The target was the translation initiation factor IF-2 domain-containing protein from Candidatus Woesebacteria, possibly a single domain of it.

Target sequence: MGKLKEGEIAVFLKAESLGSLEALLGSLPAGIIVVGAGAGDVSQSDVLNAKSLNARIFAFEVAVSANVAKLAESEGLHIEKFEVIYKLLERLGELLKKGQIEILGKAEILVTFPFNNKKVAGCKALEGKISKNDLIIVKRGEKEIGMARAVSMKRQKNELTEAKAGEEFGVIFEPQLDFEIGDVLVSVRK

Starting nanobody, numbered sequentially rather than by an antibody scheme: QVQLVESGGGLVQAGGSLRLSCTASGYTFEKIADAWYRQAPGKERELVAAILKDGFTLYADSVKGRFTISRDNTKNTVSLQMDSLKPEDTAVYYCNAKYPSRRPRQLDSFWGQGTQVTVSS

The two are predicted to dock like this:
């Protein structure tokens, strides 16, 4: 196997039969690097091999005995079991998305103002930094309200390039989102 | 509850200056933001400038570079220095103060009565 590129995820696959394994291999999304595969229940050998390759084990329609699970836990190795192929593929997609997103900073919306048929958010940076033109995910509790660019940022009279933790700033988004007081801005790098 | 009183309006020639003041009376601690709005005859009220407690300021494009909002926390006063005034700045100017509300995701908002600014050609 070659070296992992940024955003790639190494996996070790176990399936109930060679046929199931071939179907799974043919269905993997781009970015999944298979470092090992086999038919049958997950063995202690599989755990040790996956650990040496820094890979997660995905087990499709196979068992993981208590002894094997205990070994994986002691080694800090992730084993995930699935009975439905679609759920396994969905989980891989989730891991790929997380691997491509870096959190740069967070802020909270304290107040809003009307401005040229849009809203301006008055914010306080909570951690990290928020920079002009960052991609911002707006969250309300655990719910993602939407994504936008921070196309204008200001503090006092001046245009800002960034705001660090503890600083207040105003921000204008493109596109305009339906944000509210108390929403959290998460600045990310994709 | 909180009452806001504007002062400093009046008649001025184009190119001149005025300083508006807004003084809060009553219950005033833990203010989140102060703002100035204006409303010309036949037009909707529009934001002119805003200032948050830690000093963030925002200005409408039409007044950028000419107006300055400032706050004196010891006197509970917010001011708007208006320079290089133009006839299109003619309006009733209102101060606005926003405080925390007991309801989540809401602020309590208070308005002054307004002060007339008239800029002649």
């Amino acid at each position: 196997m070659g070296k992992l590129k940024e955003g790639e995820i190494a996996v070790f696959l176990k399936a109930e039969s060679l046929g199931s394994l071939e179907a799974l291999l043919g269905s993997l999304p781009a970015g999944i690097i298979v470092v090992g595969a086999g038919a049958g229940d997950v063995s202690q050998s599989d755990v040790l091999n996956a650990k040496s390759l820094n890979a997660r084990i995905f087990a499709f329609e196979v068992a993981v005995s208590a002894n094997v699970a205990k070994l994986a836990e002691s080694e800090g190795l992730h084993i995930e079991k699935f009975e439905v192929i679609y759920k396994l593929l969905e989980r891989l997609g989730e891991l790929l998305k997380k691997g491509q997103i870096e959190i740069l900073g967070k802020a909270e919306i304290l107040v809003t103002f009307p401005f040229n048929n849009k809203k301006v958010a008055g914010c306080k940076a909570l951690e990290g930094k928020i920079s002009k033109n960052d991609l911002i995910i707006v969250k309300r509790g655990e719910k993602e309200i939407g994504m936008a660019r921070a196309v204008s940022m200001k503090r006092q009279k001046n245009e800002l390039t960034e705001a660090k933790a503890g600083e207040e700033f105003g921000v204008i988004f493109e596109p305009q989102l339906d944000f509210e007081i108390g929403d959290v801005l998460v600045s990310v790098r994709k | 509850q909180v009452q806001l009183v504007e002062s400093g309006g009046g008649l001025v020639q184009a190119g001149g200056s005025l300083r508006l003041s807004c003084t809060a009376s009553g219950y005033t601690f833990e203010k989140i933001a102060d703002a100035w709005y204006r409303q010309a005859p036949g037009k909707e009220r529009e934001l002119v400038a805003a200032i948050l407690k830690d000093g963030f300021t925002l200005y409408a494009d039409s007044v950028k570079g000419r107006f300055t909002i400032s706050r004196d926390n010891t006197k509970n006063t917010v001011s708007l220095q208006m320079d290089s005034l133009k006839p299109e700045d003619t309006a009733v100017y209102y101060c606005n103060a926003k405080y925390p509300s007991r309801r989540p995701r809401q602020l309590d908002s208070f308005w002054g009565q307004g002060t007339q600014v008239t800029v002649s050609s």

Every structure described here, and every gain, loss or tie in binding, was computed rather than measured.

## Trial 1: Phe56Val

In the binder's CDR2, Phe56 lay against target residues Lys154, Glu168, Phe169 and Gly170. Phe56Val was predicted to reduce affinity, and the starting sequence remained the working design. The variant could not be placed reliably on the target. Valine, short and branched near the backbone, probably could not span the surface that the ring had covered.

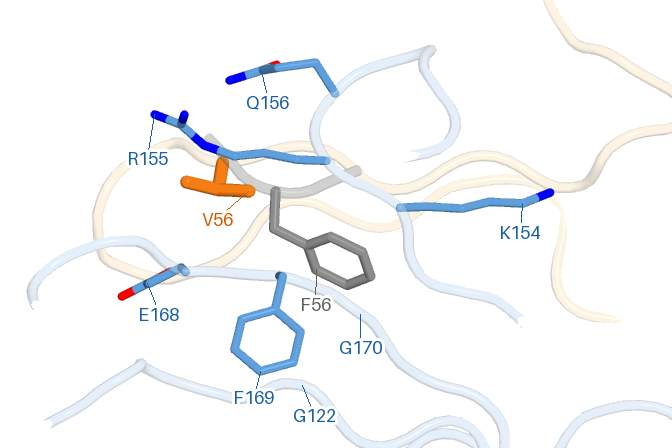
Phe56Val near target Lys154, Glu168, Phe169 and Gly170, with the old side chain gray, the new one orange and target residues blue. Throughout, dashed lines are the polar contacts of just the one model drawn; some don't hold up in repeat predictions, and the text doesn't count them.

## Trial 2: Leu52Met

Leu52, also in CDR2, touched the target's Val111, Phe113, Gly122 and Glu168. Modeling of Leu52Met indicated greatly enhanced binding, and this variant became the working design.

Methionine traded target Phe113 for Leu110 and kept the other contacts. Binder residues Ala33, Phe56 and Leu58 now met Phe113, while Leu47, Thr57 and Tyr59 each lost some contact with the target. The flexible, unbranched chain may have let the surrounding residues settle better onto this hydrophobic patch.

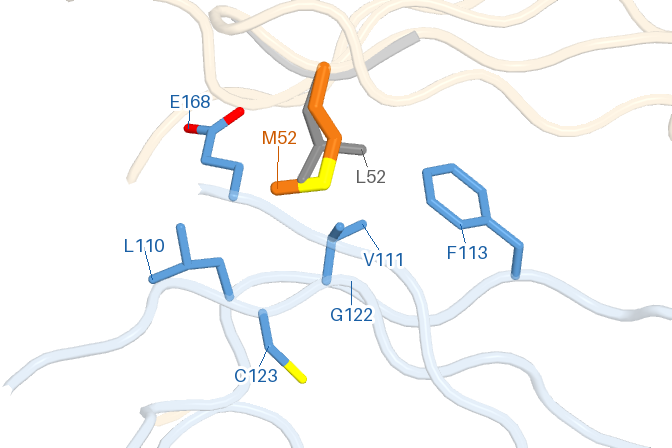
Leu52Met among target Leu110, Val111, Phe113, Gly122 and Glu168.

## Trial 3: Asp54Tyr

The binder's Asp54 rested against target Glu168 and shared a backbone hydrogen bond with it, despite their like charges. With Asp54Tyr, predicted binding deteriorated, so the working design stood. Tyrosine preserved both interactions and removed the charge conflict, while binder Thr57 and Tyr59 regained their lost contacts. These changes did not explain the decline.

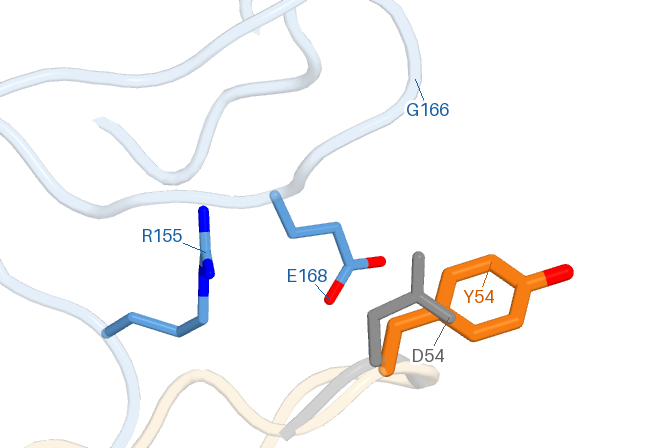
Asp54Tyr beside target Arg155, Gly166 and Glu168.

## Trial 4: Phe56Leu+Leu107Phe

The binder's Phe56 now covered target Phe113, Lys154, Phe169 and Gly170, and Leu107 in CDR3 touched target Val111 and Ile181. The pair was predicted to be strongly affinity-reducing and was discarded. No dependable binding mode emerged. Both positions stayed hydrophobic, suggesting that shape mattered, but neither replacement could be blamed individually.

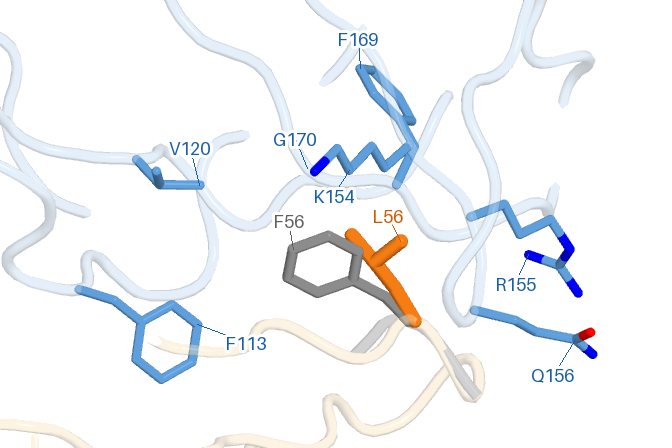
Phe56Leu, overlaid on the earlier design's pose, near target Phe113, Lys154, Phe169 and Gly170.

## Trial 5: Ile32Leu

Ile32 in the binder's CDR1 sat against target Leu110 and Val111. In the model, Ile32Leu appeared to impair binding, and isoleucine was retained. Leucine only grazed Leu110 and lost Val111. Because the two side chains are isomers, the position of the branch probably determined how well each fitted.

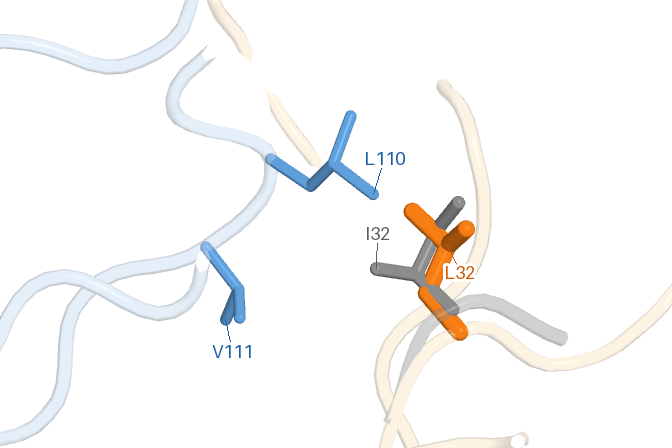
Ile32Leu next to target Leu110 and Val111.

## Trial 6: Tyr59Ile+Gln106Leu

The binder's Tyr59 in CDR2 brushed target Phe115 and Lys157, and Gln106 in CDR3 brushed target Ile181. Predicted binding held about steady, and the pair was not adopted. Ile59 stayed in light contact with Phe115, while Leu106 found no lasting partner. Binder Gly55 lost its backbone bond to target Gln156, and binder Phe56 left Phe113. Both replaced positions seemed too peripheral to matter much.

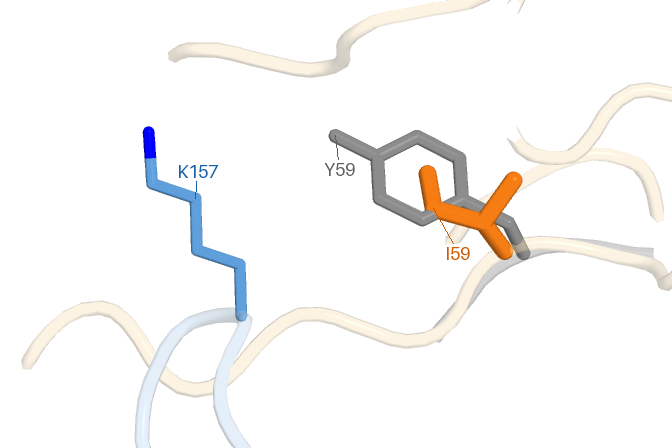
Tyr59Ile near target Lys157.

## Trial 7: Asp54Arg

This replacement reversed the charge of binder Asp54, which lay against target Glu168. It was computed to be roughly affinity-neutral, so aspartate stayed. Arginine kept the contact and backbone hydrogen bond but formed no salt bridge with Glu168, and it approached the target's positive Lys124. One repulsion may simply have been exchanged for another.

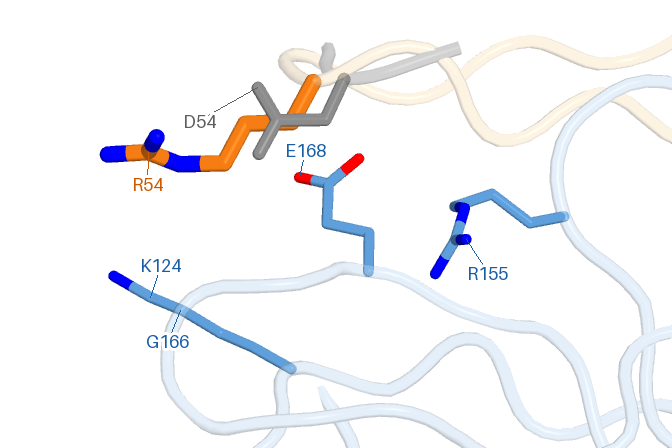
Asp54Arg with target Lys124, Arg155 and Glu168.

## Trial 8: Thr57Ile+Arg105His

The binder's Thr57 in CDR2 was hydrogen-bonded to the backbone of target Gln156. Arg105 in CDR3 lay along target Arg140, Ile181 and Gly182, bonded to the backbones of the latter two, and formed a salt bridge with target Asp183. Modeled together, the replacements appeared to weaken binding and were dropped.

Ile57 touched Gln156 and kept the bond between their backbones, but had no hydroxyl to offer. His105 retained the Ile181 bond and Gly182 contact but lost the salt bridge. Polar losses at either position could have been responsible.

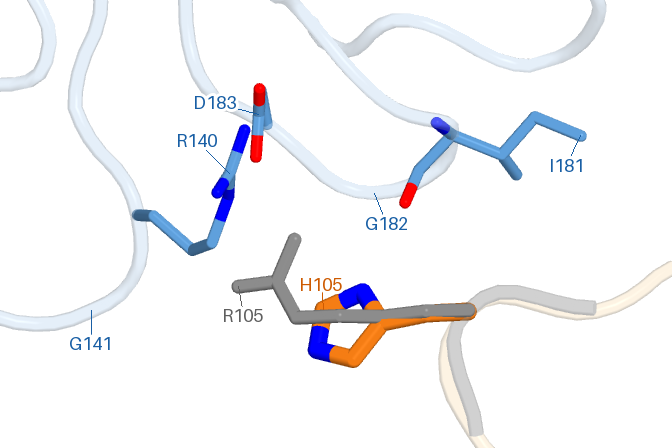
Arg105His beside target Arg140, Ile181, Gly182 and Asp183.

## Trial 9: Lys53Arg

Lys53 in the binder's CDR2 shared a backbone hydrogen bond with target Glu168. With Lys53Arg, predicted binding fell far below that of the working design, and lysine was kept.

Arginine formed a salt bridge with Glu168 in place of that bond. However, binder Ile32 lost target Leu110 and Val111, and binder Phe56 lost target Phe113, although binder Leu47 regained it. The new charge pair apparently came at the expense of more valuable hydrophobic packing.

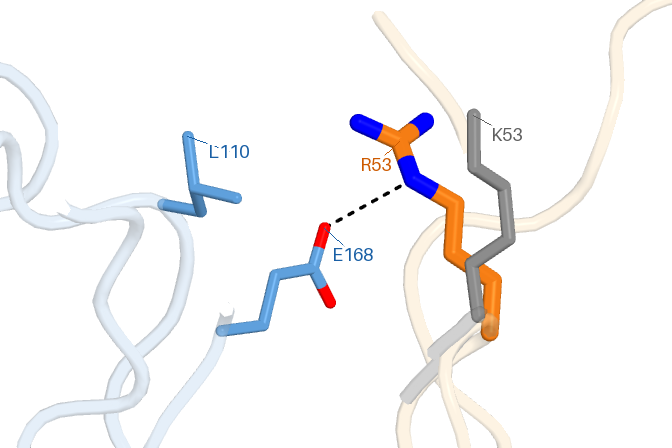
Lys53Arg near target Leu110 and Glu168.

## Trial 10: Leu58Asn

The binder's Leu58 in CDR2 nestled among target Phe113, Phe115 and Val120. Leu58Asn was predicted to reduce affinity sharply and was rejected. The model gave no trustworthy arrangement of the complex. Asparagine is close to leucine in size, but its amide would probably shed water here without finding hydrogen-bond partners in return.

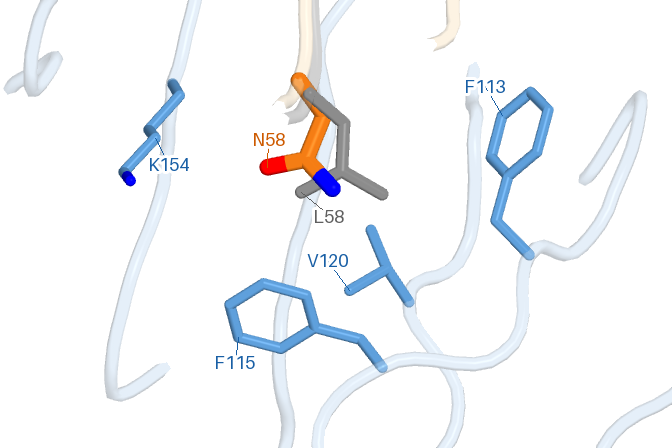
Leu58Asn, overlaid on the earlier design's pose, among target Phe113, Phe115 and Val120.

## Trial 11: Asp54Asn+Gly55Tyr

In the binder, Asp54 engaged target Glu168, and neighboring Gly55 bonded backbone to backbone with target Gln156. The modeled pair appeared to impair binding, leaving the working design unchanged.

Tyr55 kept the Gln156 bond and reached target Arg155 and Glu168. Asn54 merely grazed Gln156, and both it and binder Lys53 lost their backbone bonds to Glu168. Replacing the flexible glycine may have reshaped the loop, though its effect could not be separated from that of Asn54.

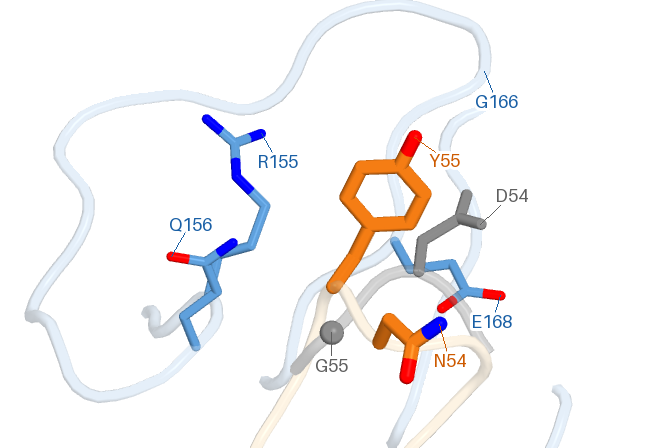
Asp54Asn+Gly55Tyr near target Arg155, Gln156 and Glu168.

## Trial 12: Phe56Arg

The binder's Phe56, resting on target Phe113, Lys154, Phe169 and Gly170, was exchanged for a long, charged residue. Predicted binding deteriorated severely, and the replacement was set aside. The variant's placement was too uncertain to assign contacts. Arginine would probably have brought positive charge into a largely nonpolar site bordered by target Lys154 and Arg155.

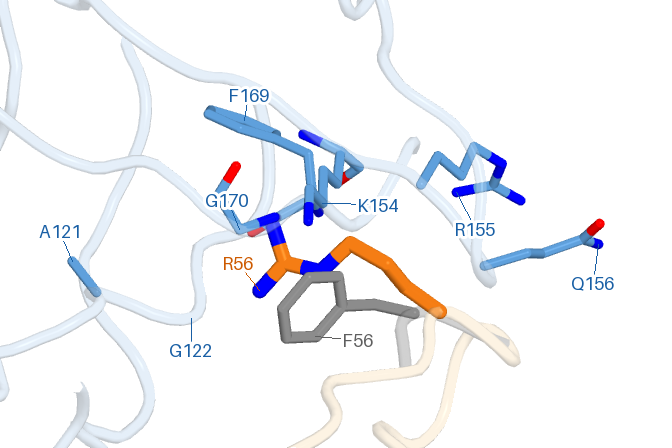
Phe56Arg, overlaid on the earlier design's pose, near target Lys154, Arg155, Phe169 and Gly170.

## Trial 13: Phe56Ile+Arg105Lys

These replacements altered binder Phe56, between target Phe113 and Phe169, and binder Arg105, the partner of target Asp183. The computed effect was strongly affinity-reducing, and neither was kept. No reliable complex was obtained. Isoleucine shares valine's branching near the backbone, and lysine lacks arginine's broad hydrogen-bonding group, so either might have contributed.

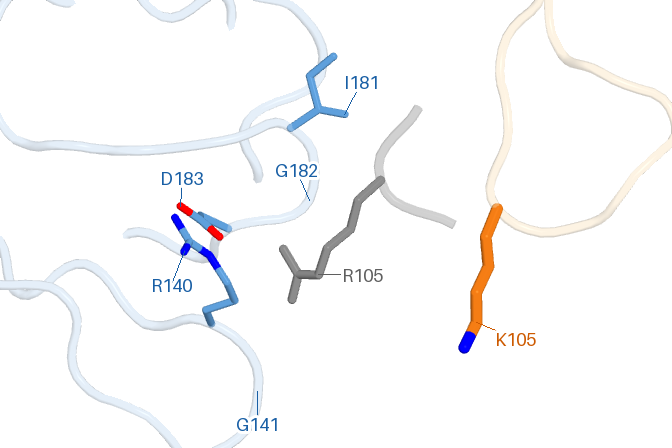
Arg105Lys, overlaid on the earlier design's pose, beside target Arg140, Ile181, Gly182 and Asp183.

## Trial 14: Met52His

The binder's Met52 reached target Leu110, Val111, Gly122 and Glu168. Met52His appeared in the model to damage binding greatly, so methionine remained. The binder no longer took up a well-defined position. A rigid, polar ring probably suited this site poorly compared with either leucine or methionine.

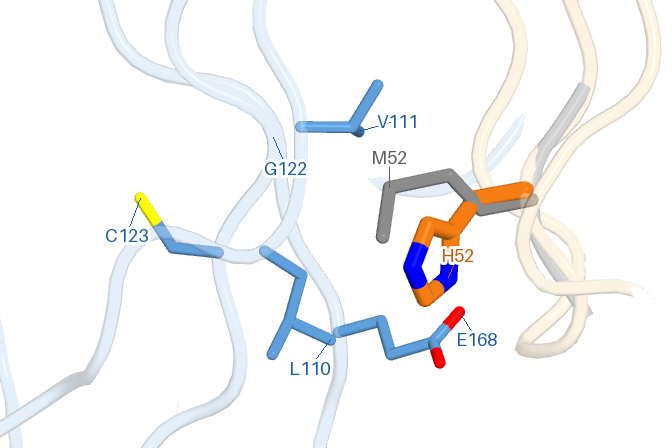
Met52His, overlaid on the earlier design's pose, among target Leu110, Val111, Gly122 and Glu168.

## Trial 15: Lys98Arg

Lys98 in the binder's CDR3 touched target Val111. With Lys98Arg, predicted binding improved, and the replacement joined Met52 in the working design. Arginine kept Val111, added target Phe113 and hydrogen-bonded to the backbone of target Thr112. With charge unchanged, the gain likely came from the reach and flat shape of the guanidinium group.

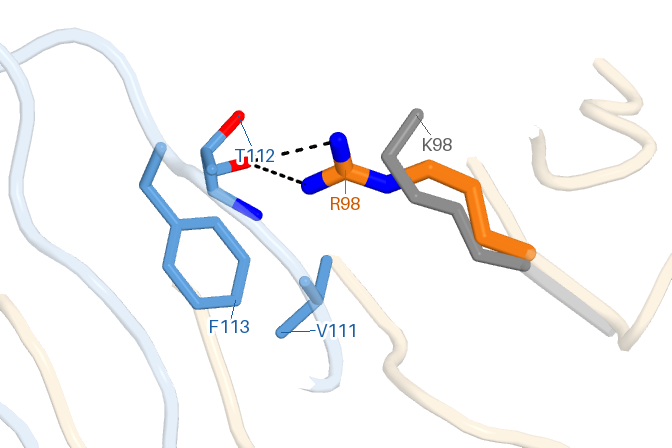
Lys98Arg along target Val111, Thr112 and Phe113.

## Trial 16: Asp54Glu+Phe56Met

In the updated working design, binder Asp54 formed a salt bridge with target Arg155 while still engaging Glu168. Binder Phe56 still covered target Phe113, Lys154, Phe169 and Gly170. The pair was predicted to enhance affinity, and both replacements were carried forward.

Glu54 kept the contact and backbone bond with Glu168, losing both the like-charge encounter and the salt bridge. Met56 lay against Arg155, Glu168 and Phe169. Binder Gly55 and Met56 gained backbone bonds with Glu168, whereas Lys53 lost its own and Thr57 lost its main-chain bond to target Gln156. In the framework, binder Tyr37 and Leu47 picked up target Pro114 and Phe113, respectively. The longer, flexible chains may have allowed CDR2 to reseat, but neither replacement was tested alone.

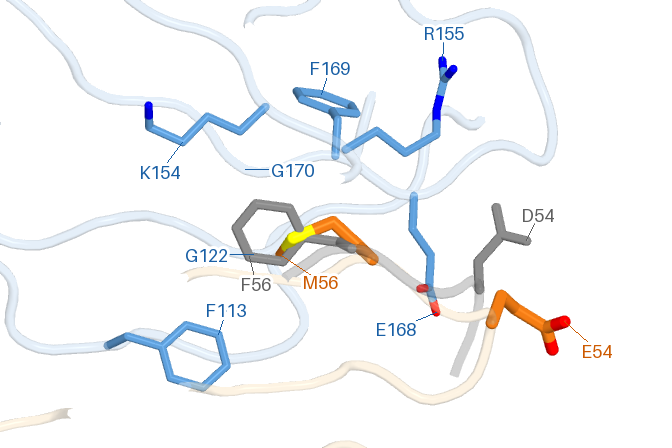
Asp54Glu+Phe56Met near target Lys154, Arg155, Glu168 and Phe169.

## Trial 17: Glu54Tyr

The binder's new Glu54 touched target Glu168 and shared a backbone bond with it. Modeled binding appeared weaker with Glu54Tyr, so glutamate stayed. Tyrosine preserved both interactions, as in trial 3, and again the contacts offered no explanation.

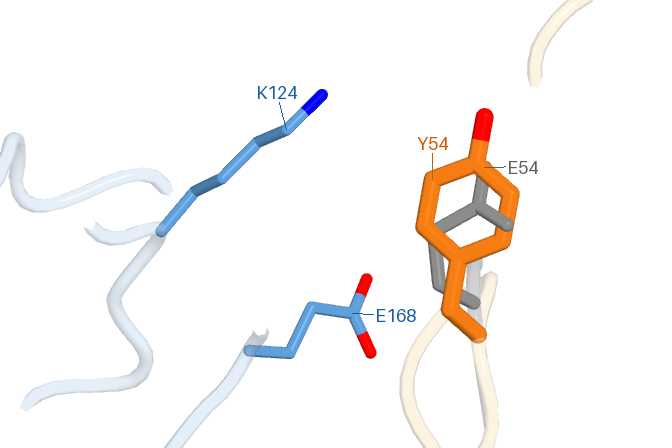
Glu54Tyr beside target Lys124 and Glu168.

## Trial 18: Leu58Asn+Leu107Ile

The binder's Leu58 now touched target Lys154 as well as Phe113, Phe115 and Val120, while Leu107 met target Val111 and Ile181. Predicted binding deteriorated steeply, and the working design stood. The variant lacked a credible docking position. Leu58Asn alone had done similar harm in trial 10 and was probably sufficient, leaving the effect of Leu107Ile unresolved.

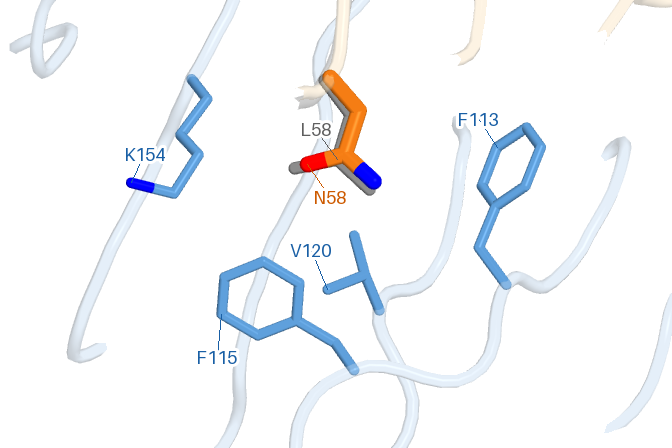
Leu58Asn, overlaid on the earlier design's pose, among target Phe113, Phe115, Val120 and Lys154.

## What the predictions favored

The best design carried Leu52Met+Asp54Glu+Phe56Met+Lys98Arg. It had a confidently modeled interface and was predicted to bind far better than the starting nanobody.

Final sequence: QVQLVESGGGLVQAGGSLRLSCTASGYTFEKIADAWYRQAPGKERELVAAIMKEGMTLYADSVKGRFTISRDNTKNTVSLQMDSLKPEDTAVYYCNARYPSRRPRQLDSFWGQGTQVTVSS

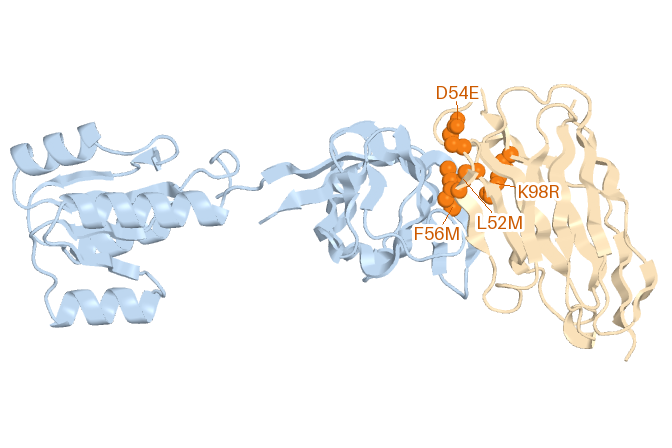
The final complex, with the target pale blue, the binder pale orange and the replaced side chains as orange spheres.

The predictions favored close hydrophobic coverage of the target's strand surface at Leu110, Val111, Phe113, Phe115 and Val120. On the binder, this meant Ile32, a flexible Met52 and a nonpolar Leu58, with Arg98 adding packing and a bond to the target backbone. Binder position 56, facing target Phe169, accommodated phenylalanine or, alongside Glu54, methionine. CDR2 also made backbone hydrogen bonds with target Glu168 and Arg155. Binder Arg105, bridging to target Asp183, and Leu107, against target Val111 and Ile181, were best retained, although each was only changed in combination.

The models disfavored histidine at binder position 52, asparagine at 58, valine or arginine at 56, and tyrosine at 54. Even the conservative Ile32Leu and Lys53Arg lowered predicted affinity, the latter despite a new salt bridge. Overall, the predictions favored side chains that fitted the hydrophobic surface, with added polar bonds appearing useful when that packing was preserved.